# Editing a nanobody against human ENPP4

The target is the ectoenzyme ENPP4: LPPKLLLVSFDGFRADYLKNYEFPHLQNFIKEGVLVEHVKNVFITKTFPNHYSIVTGLYEESHGIVANSMYDAVTKKHFSDSNDKDPFWWNEAVPIWVTNQLQENRSSAAAMWPGTDVPIHDTISSYFMNYNSSVSFEERLNNITMWLNNSNPPVTFATLYWEEPDASGHKYGPEDKENMSRVLKKIDDLIGDLVQRLKMLGLWENLNVIITSDHGMTQCSQDRLINLDSCIDHSYYTLIDLSPVAAILPKINRTEVYNKLKNCSPHMNVYLKEDIPNRFYYQHNDRIQPIILVADEGWTIVLNESSQKLGDHGYDNSLPSMHPFLAAHGPAFHKGYKHSTINIVDIYPMMCHILGLKPHPNNGTFGHTKCLLVDQWCI

The starting binder is a nanobody: EVQLVESGGGLVQPGGSLRLSCAASGFTFDDYAMSWVRQAPGKGLEWVADIKQDGSEKDYVDSVKGRFTISRDNAKKSLYLQMNSLRAEDTAVYYCAKESYDWLTGYSFDYRGQGTLVTVSS

Predicted complex (target, then binder):
């Protein structure tokens, strides 16, 4: 039988939620599989960059999805909700579903993952749903299990994306225990439904399942605002992205814009592109703007308006609050094994190994994940 | 232009009932989840209840479970909150809110109406 893999993302699932809340269904999943307690994601710690890093094994500067809002100065294109399906943005890398479905007798399916509804290198996922946040988890699960069970050529790689707990994390903040407990209980019930459905359809024993996320969430406050308009006139720059990493395209001399910003707030670091810390791997792409502003954890960059968000993400990827987890179950994985930390880019070469695919050049290290796998000697 | 107009508030004794309404315009009502939030005097906003686009899922803060019922009529572009067994702590200005989430543009929460005052007092 060809190896099969289902990759599941619950957006914004902070790693320490596992320690601070009850997850009977997820804990049963982990007990019979593996857990990685912290996944160090890529900077910036935003949804699209990190989802694409998972499936390409590349840092953002290398795969070209450098933020949720981008501008390409060469082509004058803006990446936005009206233009996010243009292959131009995605073609700097080859995601795993493209490599998978180009193999003989294989196809790929997606119940929503960033990029799966785009013809990347003229190849779109064999089966996919267009993104629509109003589609229930049950309907997404119905579609993905139908494709896994009934497709010819068989679906060997599949994705499933869910918006929670990210949406609620923004709404309530991660420190709101009452509301977050209710939200996280619902997510655990959805994981229970997923496992139950796979068992009922006869898929569970031969399907590898990874449950992970793109980033965590940190608490914000009206007491922690950085008012950009108090430091610099709008006319001096074009704002490509705002918070917590602002992307600034100067309209006047870059040094003048930098000088107006550098002392704006002690709670914000201001970087010229060439001065962005090397540890971010966030410099060598034309879509990274000449100046970026990086707010301290829990601080929000605003223009003259208050923020309505109580939680946010996008901060420095060294912050534990920005880290998700990874859990996995299936024939490729050990049972009852816990591992402390991997890099999010390590997931790609591991998935390629499970599926028998040759990985494209990437930033992941297979050795970091080999102890999760039954076919690897871990010493 | 998004418009949300709340009505149905008033003065009521503990144990009483009120039905709040919200008339929505300026957007495709059926495409968005909706919520009720409230603000007691001198307090911050508190989420009360929400309802999915098709009415299939409803959720409530623990303090109102069993007493309040959220509903919507998509044909009339209206949101409702039936409030029974009212208590003094339910005294607040109630706002309806349009919620949306997009994986690219993020969470959106819009409560632009004037709200409707509910006062629960003996």
């Amino acid at each position: 039988l060809p190896p099969k893999l289902l990759l599941v993302s619950f957006d914004g699932f902070r790693a320490d939620y596992l320690k601070n809340y009850e997850f009977p269904h997820l804990q049963n999943f982990i007990k019979e599989g593996v857990l990685v307690e912290h996944v160090k994601n890529v900077f910036i710690t935003k949804t699209f960059p990190n989802h694409y890093s998972i499936v390409t094994g590349l840092y953002e500067e290398s795969h070209g999805i450098v933020a949720n809002s981008m501008y390409d100065a060469v082509t004058k294109k803006h990446f936005s909700d009206s233009n996010d399906k243009d292959p131009f943005w995605w073609n700097e890398a080859v995601p795993i579903w493209v490599t998978n479905q180009l193999q003989e007798n294989r196809s790929s399916a997606a119940a929503m993952w960033p990029g799966t509804d785009v013809p990347i290198h003229d190849t779109i996922s064999s089966y996919f749903m267009n993104y629509n946040s109003s589609v229930s988890f049950e309907e997404r699960l119905n579609n993905i299990t139908m494709w896994l069970n009934n497709s010819n050529p068989p679906v060997t790689f599949a994705t499933l994306y869910w918006e929670e707990p990210d949406a609620s994390g923004h709404k309530y903040g991660p420190e709101d225990k009452e509301n977050m407990s209710r939200v996280l209980k619902k997510i655990d019930d959805l994981i229970g439904d997923l496992v139950q459905r796979l068992k009922m359809l006869g898929l569970w024993e031969n399907l590898n399942v990874i449950i992970t996320s793109d980033h965590g969430m940190t608490q914000c406050s009206q007491d922690r605002l950085i008012n950009l308009d108090s430091c610099i006139d709008h006319s001096y720059y074009t704002l490509i992205d705002l918070s917590p990493v602002a992307a600034i395209l100067p309209k006047i001399n870059r040094t003048e814009v930098y000088n107006k910003l550098k002392n704006c707030s002690p709670h914000m670091n201001v970087y010229l592109k060439e001065d962005i810390p090397n540890r971010f791997y966030y410099q060598h792409n034309d879509r990274i703007q000449p100046i970026i502003l990086v707010a301290d954890e829990g601080w929000t960059i605003v223009l003259n308006e208050s923020s309505q968000k109580l939680g946010d993400h996008g901060y420095d990827n060294s912050l534990p609050s920005m880290h998700p987890f990874l859990a996995a179950h299936g024939p490729a994985f050990h049972k009852g094994y816990k591992h402390s930390t991997i890099n999010i880019v390590d997931i790609y070469p591991m998935m390629c190994h499970i599926l028998g695919l040759k990985p494209h050049p990437n930033n992941g290290t297979f050795g970091h994940t080999k102890c999760l796998l039954v076919d690897q000697w871990c010493i | 232009e998004v418009q949300l107009v709340e009505s149905g508030g008033g003065l009521v004794q503990p144990g009483g009932s009120l039905r709040l309404s919200c008339a929505a315009s300026g957007f495709t009502f059926d495409d968005y989840a909706m919520s009720w939030v409230r603000q007691a005097p001198g307090k911050g906003l508190e989420w009360v209840a929400d309802i999915k686009q098709d009415g299939s899922e409803k959720d409530y803060v623990d303090s109102v479970k069993g007493r309040f019922t959220i509903s919507r009529d998509n044909a009339k572009k209206s949101l409702y909150l039936q409030m029974n067994s009212l208590r003094a702590e339910d005294t607040a200005v109630y706002y309806c809110a349009k919620e949306s989430y997009d994986w690219l543009t993020g969470y959106s929460f819009d409560y632009r109406g004037q709200g409707t005052l509910v006062t629960v007092s003996s």

The site has two main parts. In a largely aromatic pocket, binder Trp103 lies against target Phe48, Met112, Trp113, Pro114, Tyr131 and Tyr161, while its CDR3 neighbour Leu104 reaches an acidic rim at target Asp81 and Asp84. On a basic helical patch, binder Asp50 and Glu99 pair with target Lys171, and binder Asp59 with target Arg182 and Lys186.

Every structure and effect here is computed, and none rests on a binding measurement. Numbering is sequential along each chain, with no antibody scheme. Each round edits the baseline, the best design so far.

## Round 1: p.Lys52Tyr, p.Asp59Tyr, p.Trp103Ile

What do two tyrosines in CDR2 and an isoleucine in CDR3 do?

Predicted affinity decreases, so the baseline stands. Binder Ile103 keeps target Phe48, Tyr131 and Tyr161 but loses Met112, Trp113 and Pro114. Binder Tyr59 trades salt bridges for packing against target Tyr172, Asn179 and Arg182, while position 52 still makes no lasting contact. An underfilled pocket is a plausible cause, though no edit is isolated.

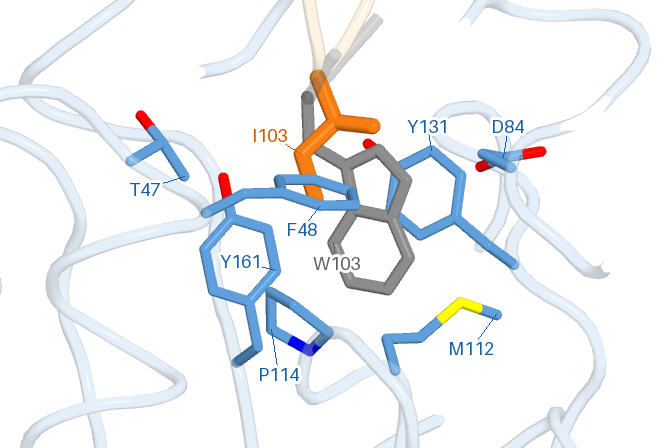
The p.Trp103Ile edit, with the old side chain gray, the new one orange, and target residues including Phe48, Tyr131 and Tyr161 blue. In every panel, a dashed line is a polar contact in that particular model; the text follows the consensus of the predictions, so the two can differ.

## Round 2: p.Lys52Tyr, p.Trp103Ile

What if these two edits are made with binder Asp59 left alone?

Predicted affinity decreases sharply, and both are discarded. No reliable pose emerges, so new contacts cannot be read. Only binder Tyr59 separates this design from the previous one, suggesting that it cushions the loss.

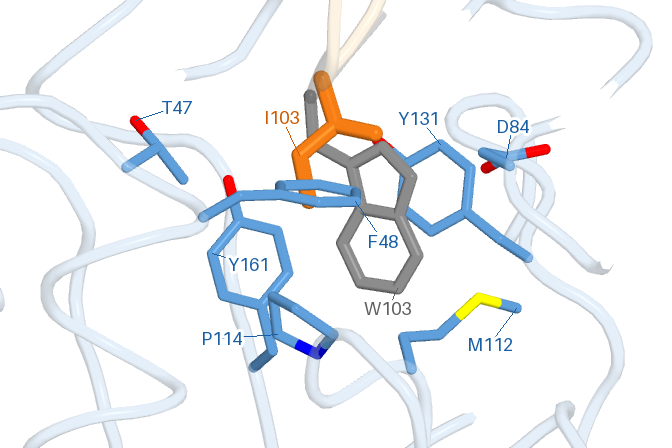
The p.Trp103Ile edit beside target Phe48, Met112, Tyr131 and Tyr161.

## Round 3: p.Lys52Trp, p.Thr105Arg

How does the binder fare with tryptophan at 52 and arginine at 105?

The pair is expected to reduce affinity and is dropped. Binder Trp52 newly reaches target Lys186, and binder Arg105 adds a salt bridge to target Asp81, which threonine only touches. However, binder Asp59 loses its bridge to target Lys186. The bulky ring may disturb that pairing, but the contacts do not settle the cause.

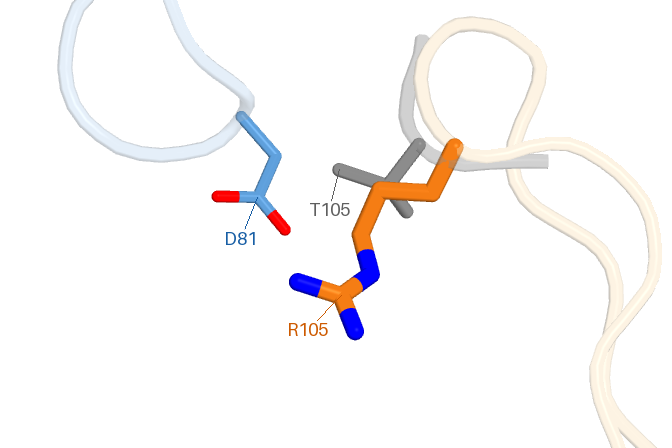
The p.Thr105Arg edit beside target Asp81.

## Round 4: p.Trp103Tyr, p.Leu104Lys, p.Tyr107Phe

What follows when CDR3 takes a smaller ring, gains a charge and sheds the hydroxyl at 107?

Predicted affinity decreases, leaving the baseline unchanged. Binder Lys104 forms salt bridges with target Asp81 and Asp84, where leucine only packs, and binder Phe107 keeps tyrosine's contacts. Binder Tyr103 hydrogen-bonds to target Lys85 but gives up Met112 and Trp113. The new polar contacts may not repay that lost packing.

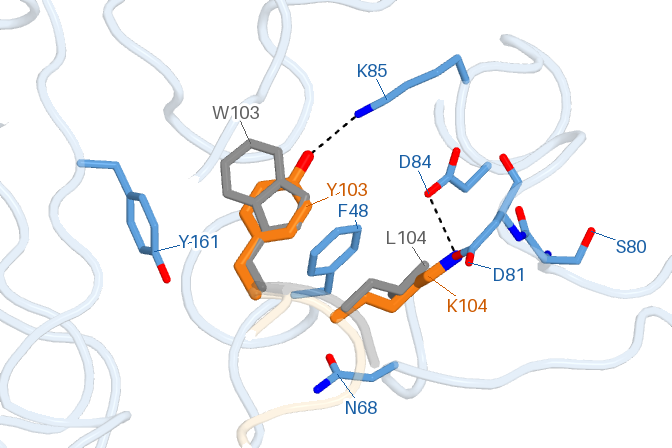
The p.Trp103Tyr and p.Leu104Lys edits with target Phe48, Asp81, Asp84 and Lys85.

## Round 5: p.Lys52Trp, p.Asp59Tyr

What happens when tryptophan and tyrosine replace two CDR2 charges?

Predicted affinity increases greatly, and both edits enter the baseline. Binder Trp52 hydrogen-bonds to target Tyr172 and rests on Lys186, whereas the old lysine has no stable partner. Binder Tyr59 exchanges salt bridges for packing across target Tyr172, Asn179, Arg182 and Val183, while binder Glu57 takes up the pairing with target Arg182.

The rings probably suit the long hydrocarbon stems of these basic side chains. Each has appeared in a rejected design, so the accompanying edits matter.

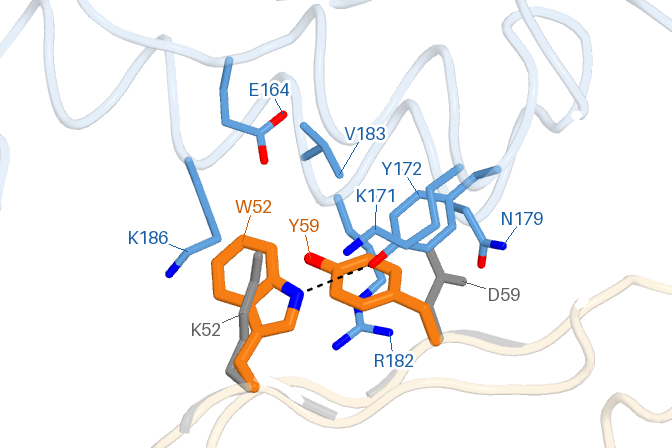
The p.Asp59Tyr and p.Lys52Trp edits near target Tyr172, Arg182 and Lys186, with the old binder laid onto the new pose.

## Round 6: p.Tyr32Ser, p.Trp103Ile

How does this baseline respond to smaller residues at 32 and 103?

The edits are expected to reduce affinity, and neither stays. Binder position 32, in CDR1, has no lasting contact either way. Binder Ile103 again misses target Met112 and Trp113, supporting the inference that the pocket needs tryptophan's broad surface.

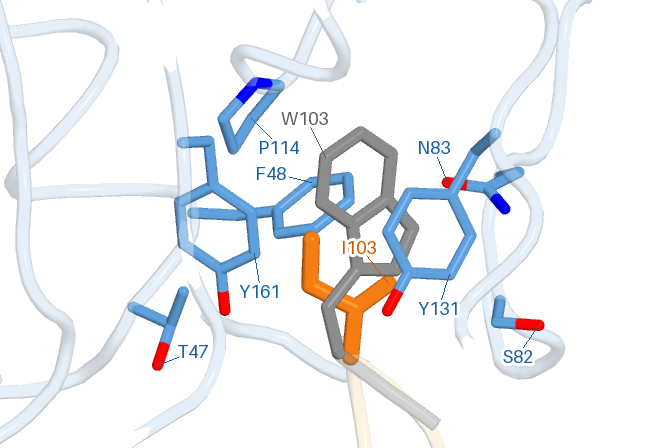
The p.Trp103Ile edit with target Phe48, Pro114, Tyr131 and Tyr161.

## Round 7: p.Tyr32His, p.Asp102Asn, p.Tyr107Phe

What comes of histidine at 32, an amide at 102 and phenylalanine at 107?

Together they are expected to enhance affinity, and all are carried forward. Binder Asp102 sits near the similarly charged target Asp81, whereas neutral Asn102 just grazes target Asp81 and Tyr131. Binder Phe107 still lies on target Lys171, and position 32 remains unengaged. Relief of repulsion is a likely explanation, though it is not tested alone.

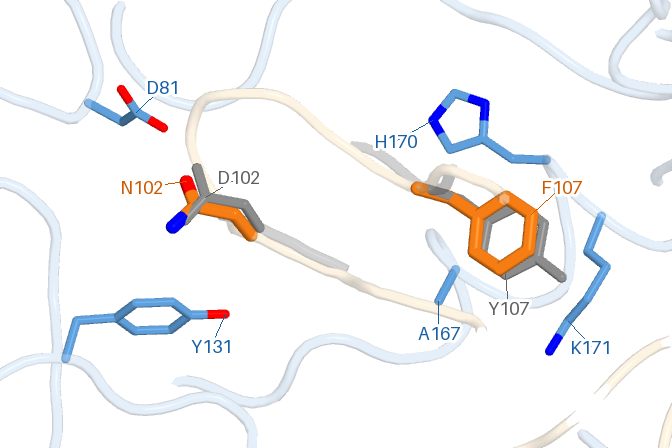
The p.Tyr107Phe and p.Asp102Asn edits with target Asp81, Tyr131 and Lys171.

## Round 8: p.His32Tyr, p.Trp52Tyr, p.Phe107Tyr

What if all three positions become tyrosine?

Predicted affinity decreases, and the baseline holds. Binder Tyr52 still meets target Lys186 but lacks tryptophan's hydrogen bond to target Tyr172. Contacts at binder positions 32 and 107 do not change, which points toward 52 without excluding the two reversions.

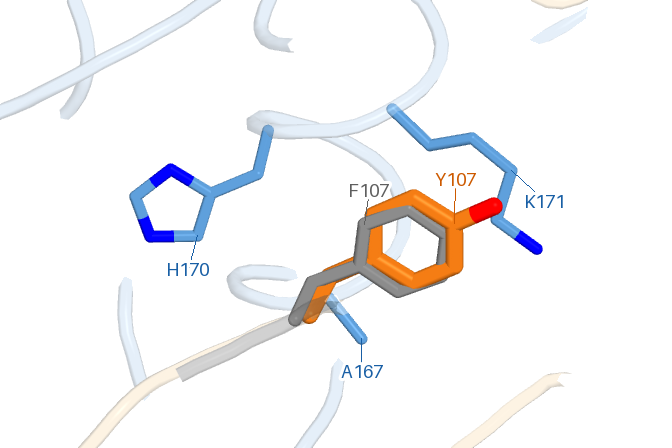
The p.Phe107Tyr edit beside target Ala167, His170 and Lys171.

## Round 9: p.His32Tyr, p.Leu104Gln, p.Phe109Tyr

What is the effect of glutamine at the rim, with tyrosines at 32 and 109?

Predicted affinity is about the same, so nothing is kept. Binder Gln104 retains most of leucine's packing, loses target Asp84, and adds hydrogen bonds to the target backbone at Asn68 and Ser80. Binder Tyr109 newly touches target Gln308, while position 32 stays free. The added bonds may merely offset the cost of stripping water from an amide.

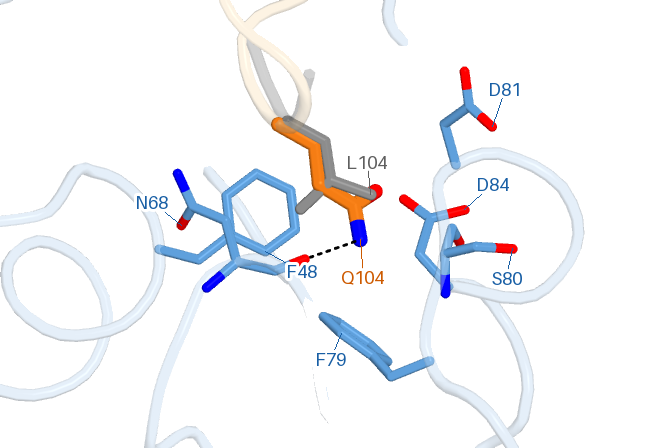
The p.Leu104Gln edit with target Phe48, Asn68, Ser80 and Asp84.

## Round 10: p.Asp50Ser

What does serine do in place of this CDR2 aspartate?

It is expected to reduce affinity, so binder Asp50 stays. The aspartate forms a salt bridge with target Lys171 and a hydrogen bond with Tyr172, whereas serine only brushes the lysine. Binder Trp52 also loses its bond to target Tyr172. A short, neutral side chain apparently cannot sustain this network.

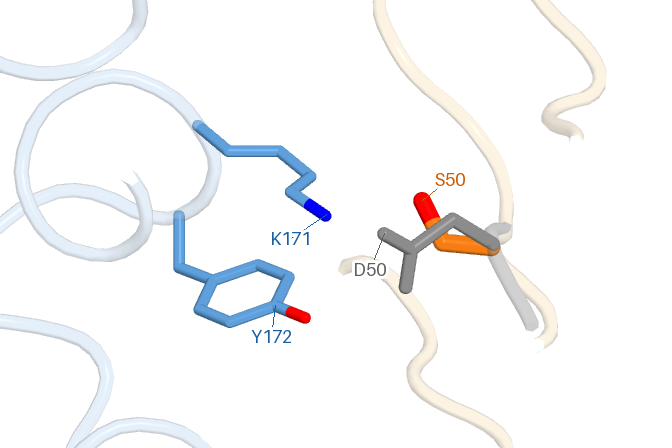
The p.Asp50Ser edit beside target Lys171 and Tyr172.

## Round 11: p.Leu104Gln, p.Tyr111His

How does glutamine at 104 fare alongside histidine at 111?

Predicted affinity hardly moves, and the baseline remains. Compared with leucine, binder Gln104 gains a hydrogen bond to the backbone of target Asn68 but stops packing against Ser80 and Asp84, seemingly an even trade. Neither residue at binder position 111 holds a target contact.

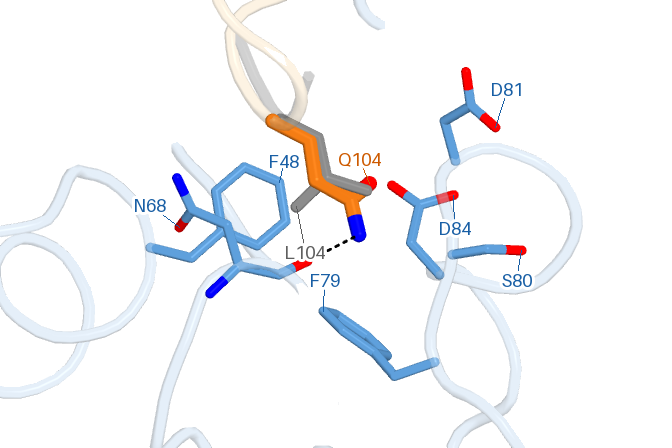
The p.Leu104Gln edit with target Phe48, Asn68, Phe79 and Asp81.

## Round 12: p.Lys98Arg, p.Leu104Gln, p.Thr105Arg

What if that glutamine comes with arginines at 98 and 105?

Predicted affinity increases, making this the new baseline. Binder Thr105 scarcely reaches target Asp81, but Arg105 packs against it and forms a salt bridge. Binder Gln104 again bonds to the backbone of target Asn68, and position 98 has no stable target contact before or after.

The bridge is a plausible contributor, though no edit is isolated. It also forms in the rejected round 3 design, so any benefit may depend on the surroundings, which now include binder Tyr59 and Asn102.

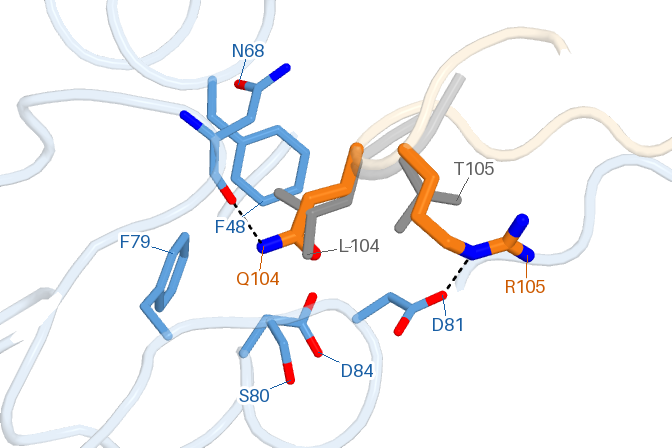
The p.Leu104Gln and p.Thr105Arg edits with target Asn68, Ser80 and Asp81.

## Round 13: p.His32Tyr, p.Asp54Ser, p.Tyr111His

What results from these edits, one in each CDR?

Affinity is expected to stay level, and none is adopted. These binder positions lack persistent target contacts in either form, which fits the outcome.

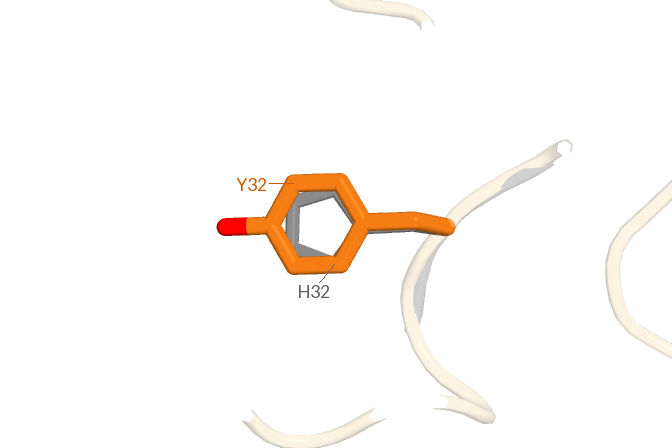
The p.His32Tyr edit, with no target residue near enough to draw.

## Round 14: p.Asp50Leu

How does a hydrophobic side chain behave at position 50?

Predicted affinity decreases steeply, and the edit is rejected. The aspartate's bonds to target Lys171 and Tyr172 vanish and the pose shifts, leaving binder Leu50 skimming target Ser307. Leucine fares worse than serine did, perhaps because it both removes the charge and pushes nonpolar bulk into a polar network.

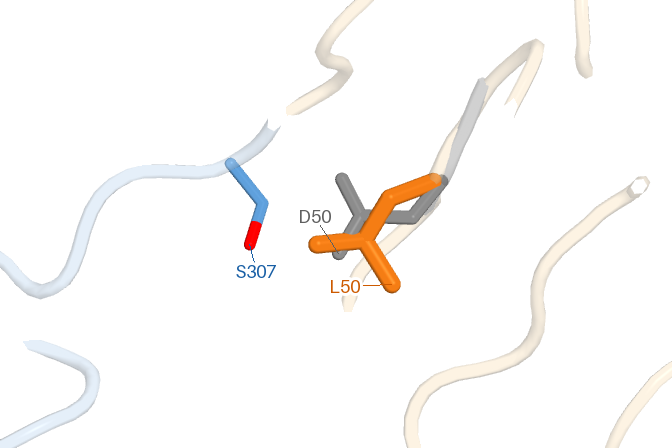
The p.Asp50Leu edit near target Ser307, with the old binder laid onto the new pose.

## Round 15: p.Phe107Asp

What happens with an acid at 107, next to target Lys171?

The edit is expected to reduce affinity greatly, so binder Phe107 stays. Its ring lies against target His170 and Lys171, while the aspartate variant gives no dependable pose to inspect. Ring packing probably matters more here than another charge, since binder Asp50 and Glu99 already pair with that lysine.

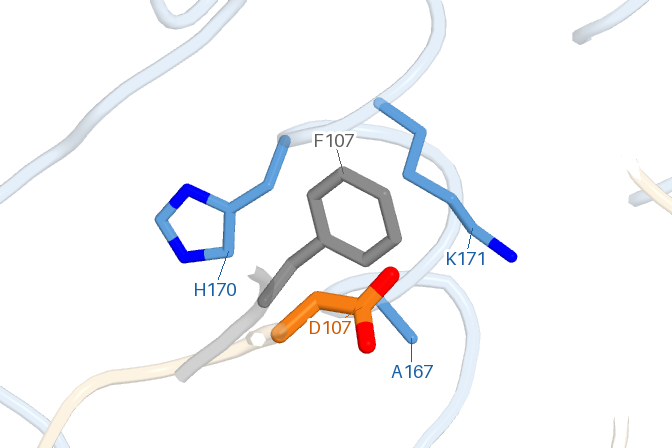
The p.Phe107Asp edit beside target Ala167, His170 and Lys171.

## The resulting design

The best design comes from round 12: EVQLVESGGGLVQPGGSLRLSCAASGFTFDDHAMSWVRQAPGKGLEWVADIWQDGSEKYYVDSVKGRFTISRDNAKKSLYLQMNSLRAEDTAVYYCARESYNWQRGFSFDYRGQGTLVTVSS

It carries p.Tyr32His, p.Lys52Trp, p.Asp59Tyr, p.Lys98Arg, p.Asp102Asn, p.Leu104Gln, p.Thr105Arg and p.Tyr107Phe. Its interface is modelled with confidence, and its predicted affinity is far above that of the start.

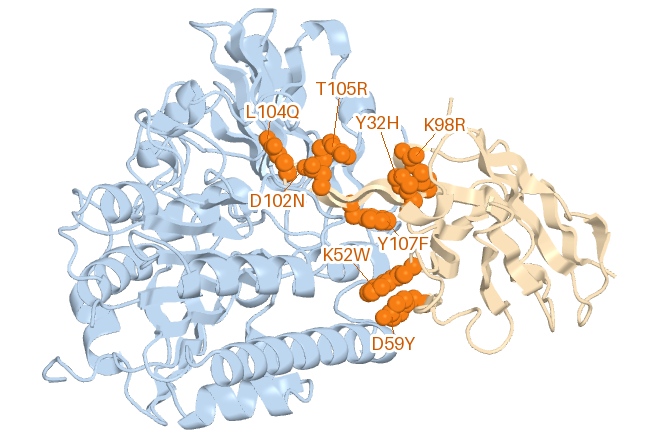
The whole final complex, with the target pale blue, the binder pale orange, and side chains that differ from the start as orange spheres.

## What ENPP4 wants from a binder

On the helical patch, the predictions favor binder Trp52 and Tyr59 together, covering target Tyr172, Arg182 and Lys186. Around target Lys171 they favor aspartate at binder position 50 and an aromatic ring at 107. Binder Glu99 and Tyr101 also contact the target, but are never varied.

In the pocket, they favor tryptophan at binder position 103. At the acidic rim, binder position 104 accepts leucine or glutamine, and the favored combination sets neutral Asn102 and positive Arg105 near target Asp81, although neither is tested alone.

The predictions argue against losing the acid at binder position 50, especially to leucine, and against placing one at 107. Every design with a smaller residue at 103 also has lower predicted affinity. Added salt bridges alone do not guarantee a predicted gain, so weigh each against the packing and pairings lost around it.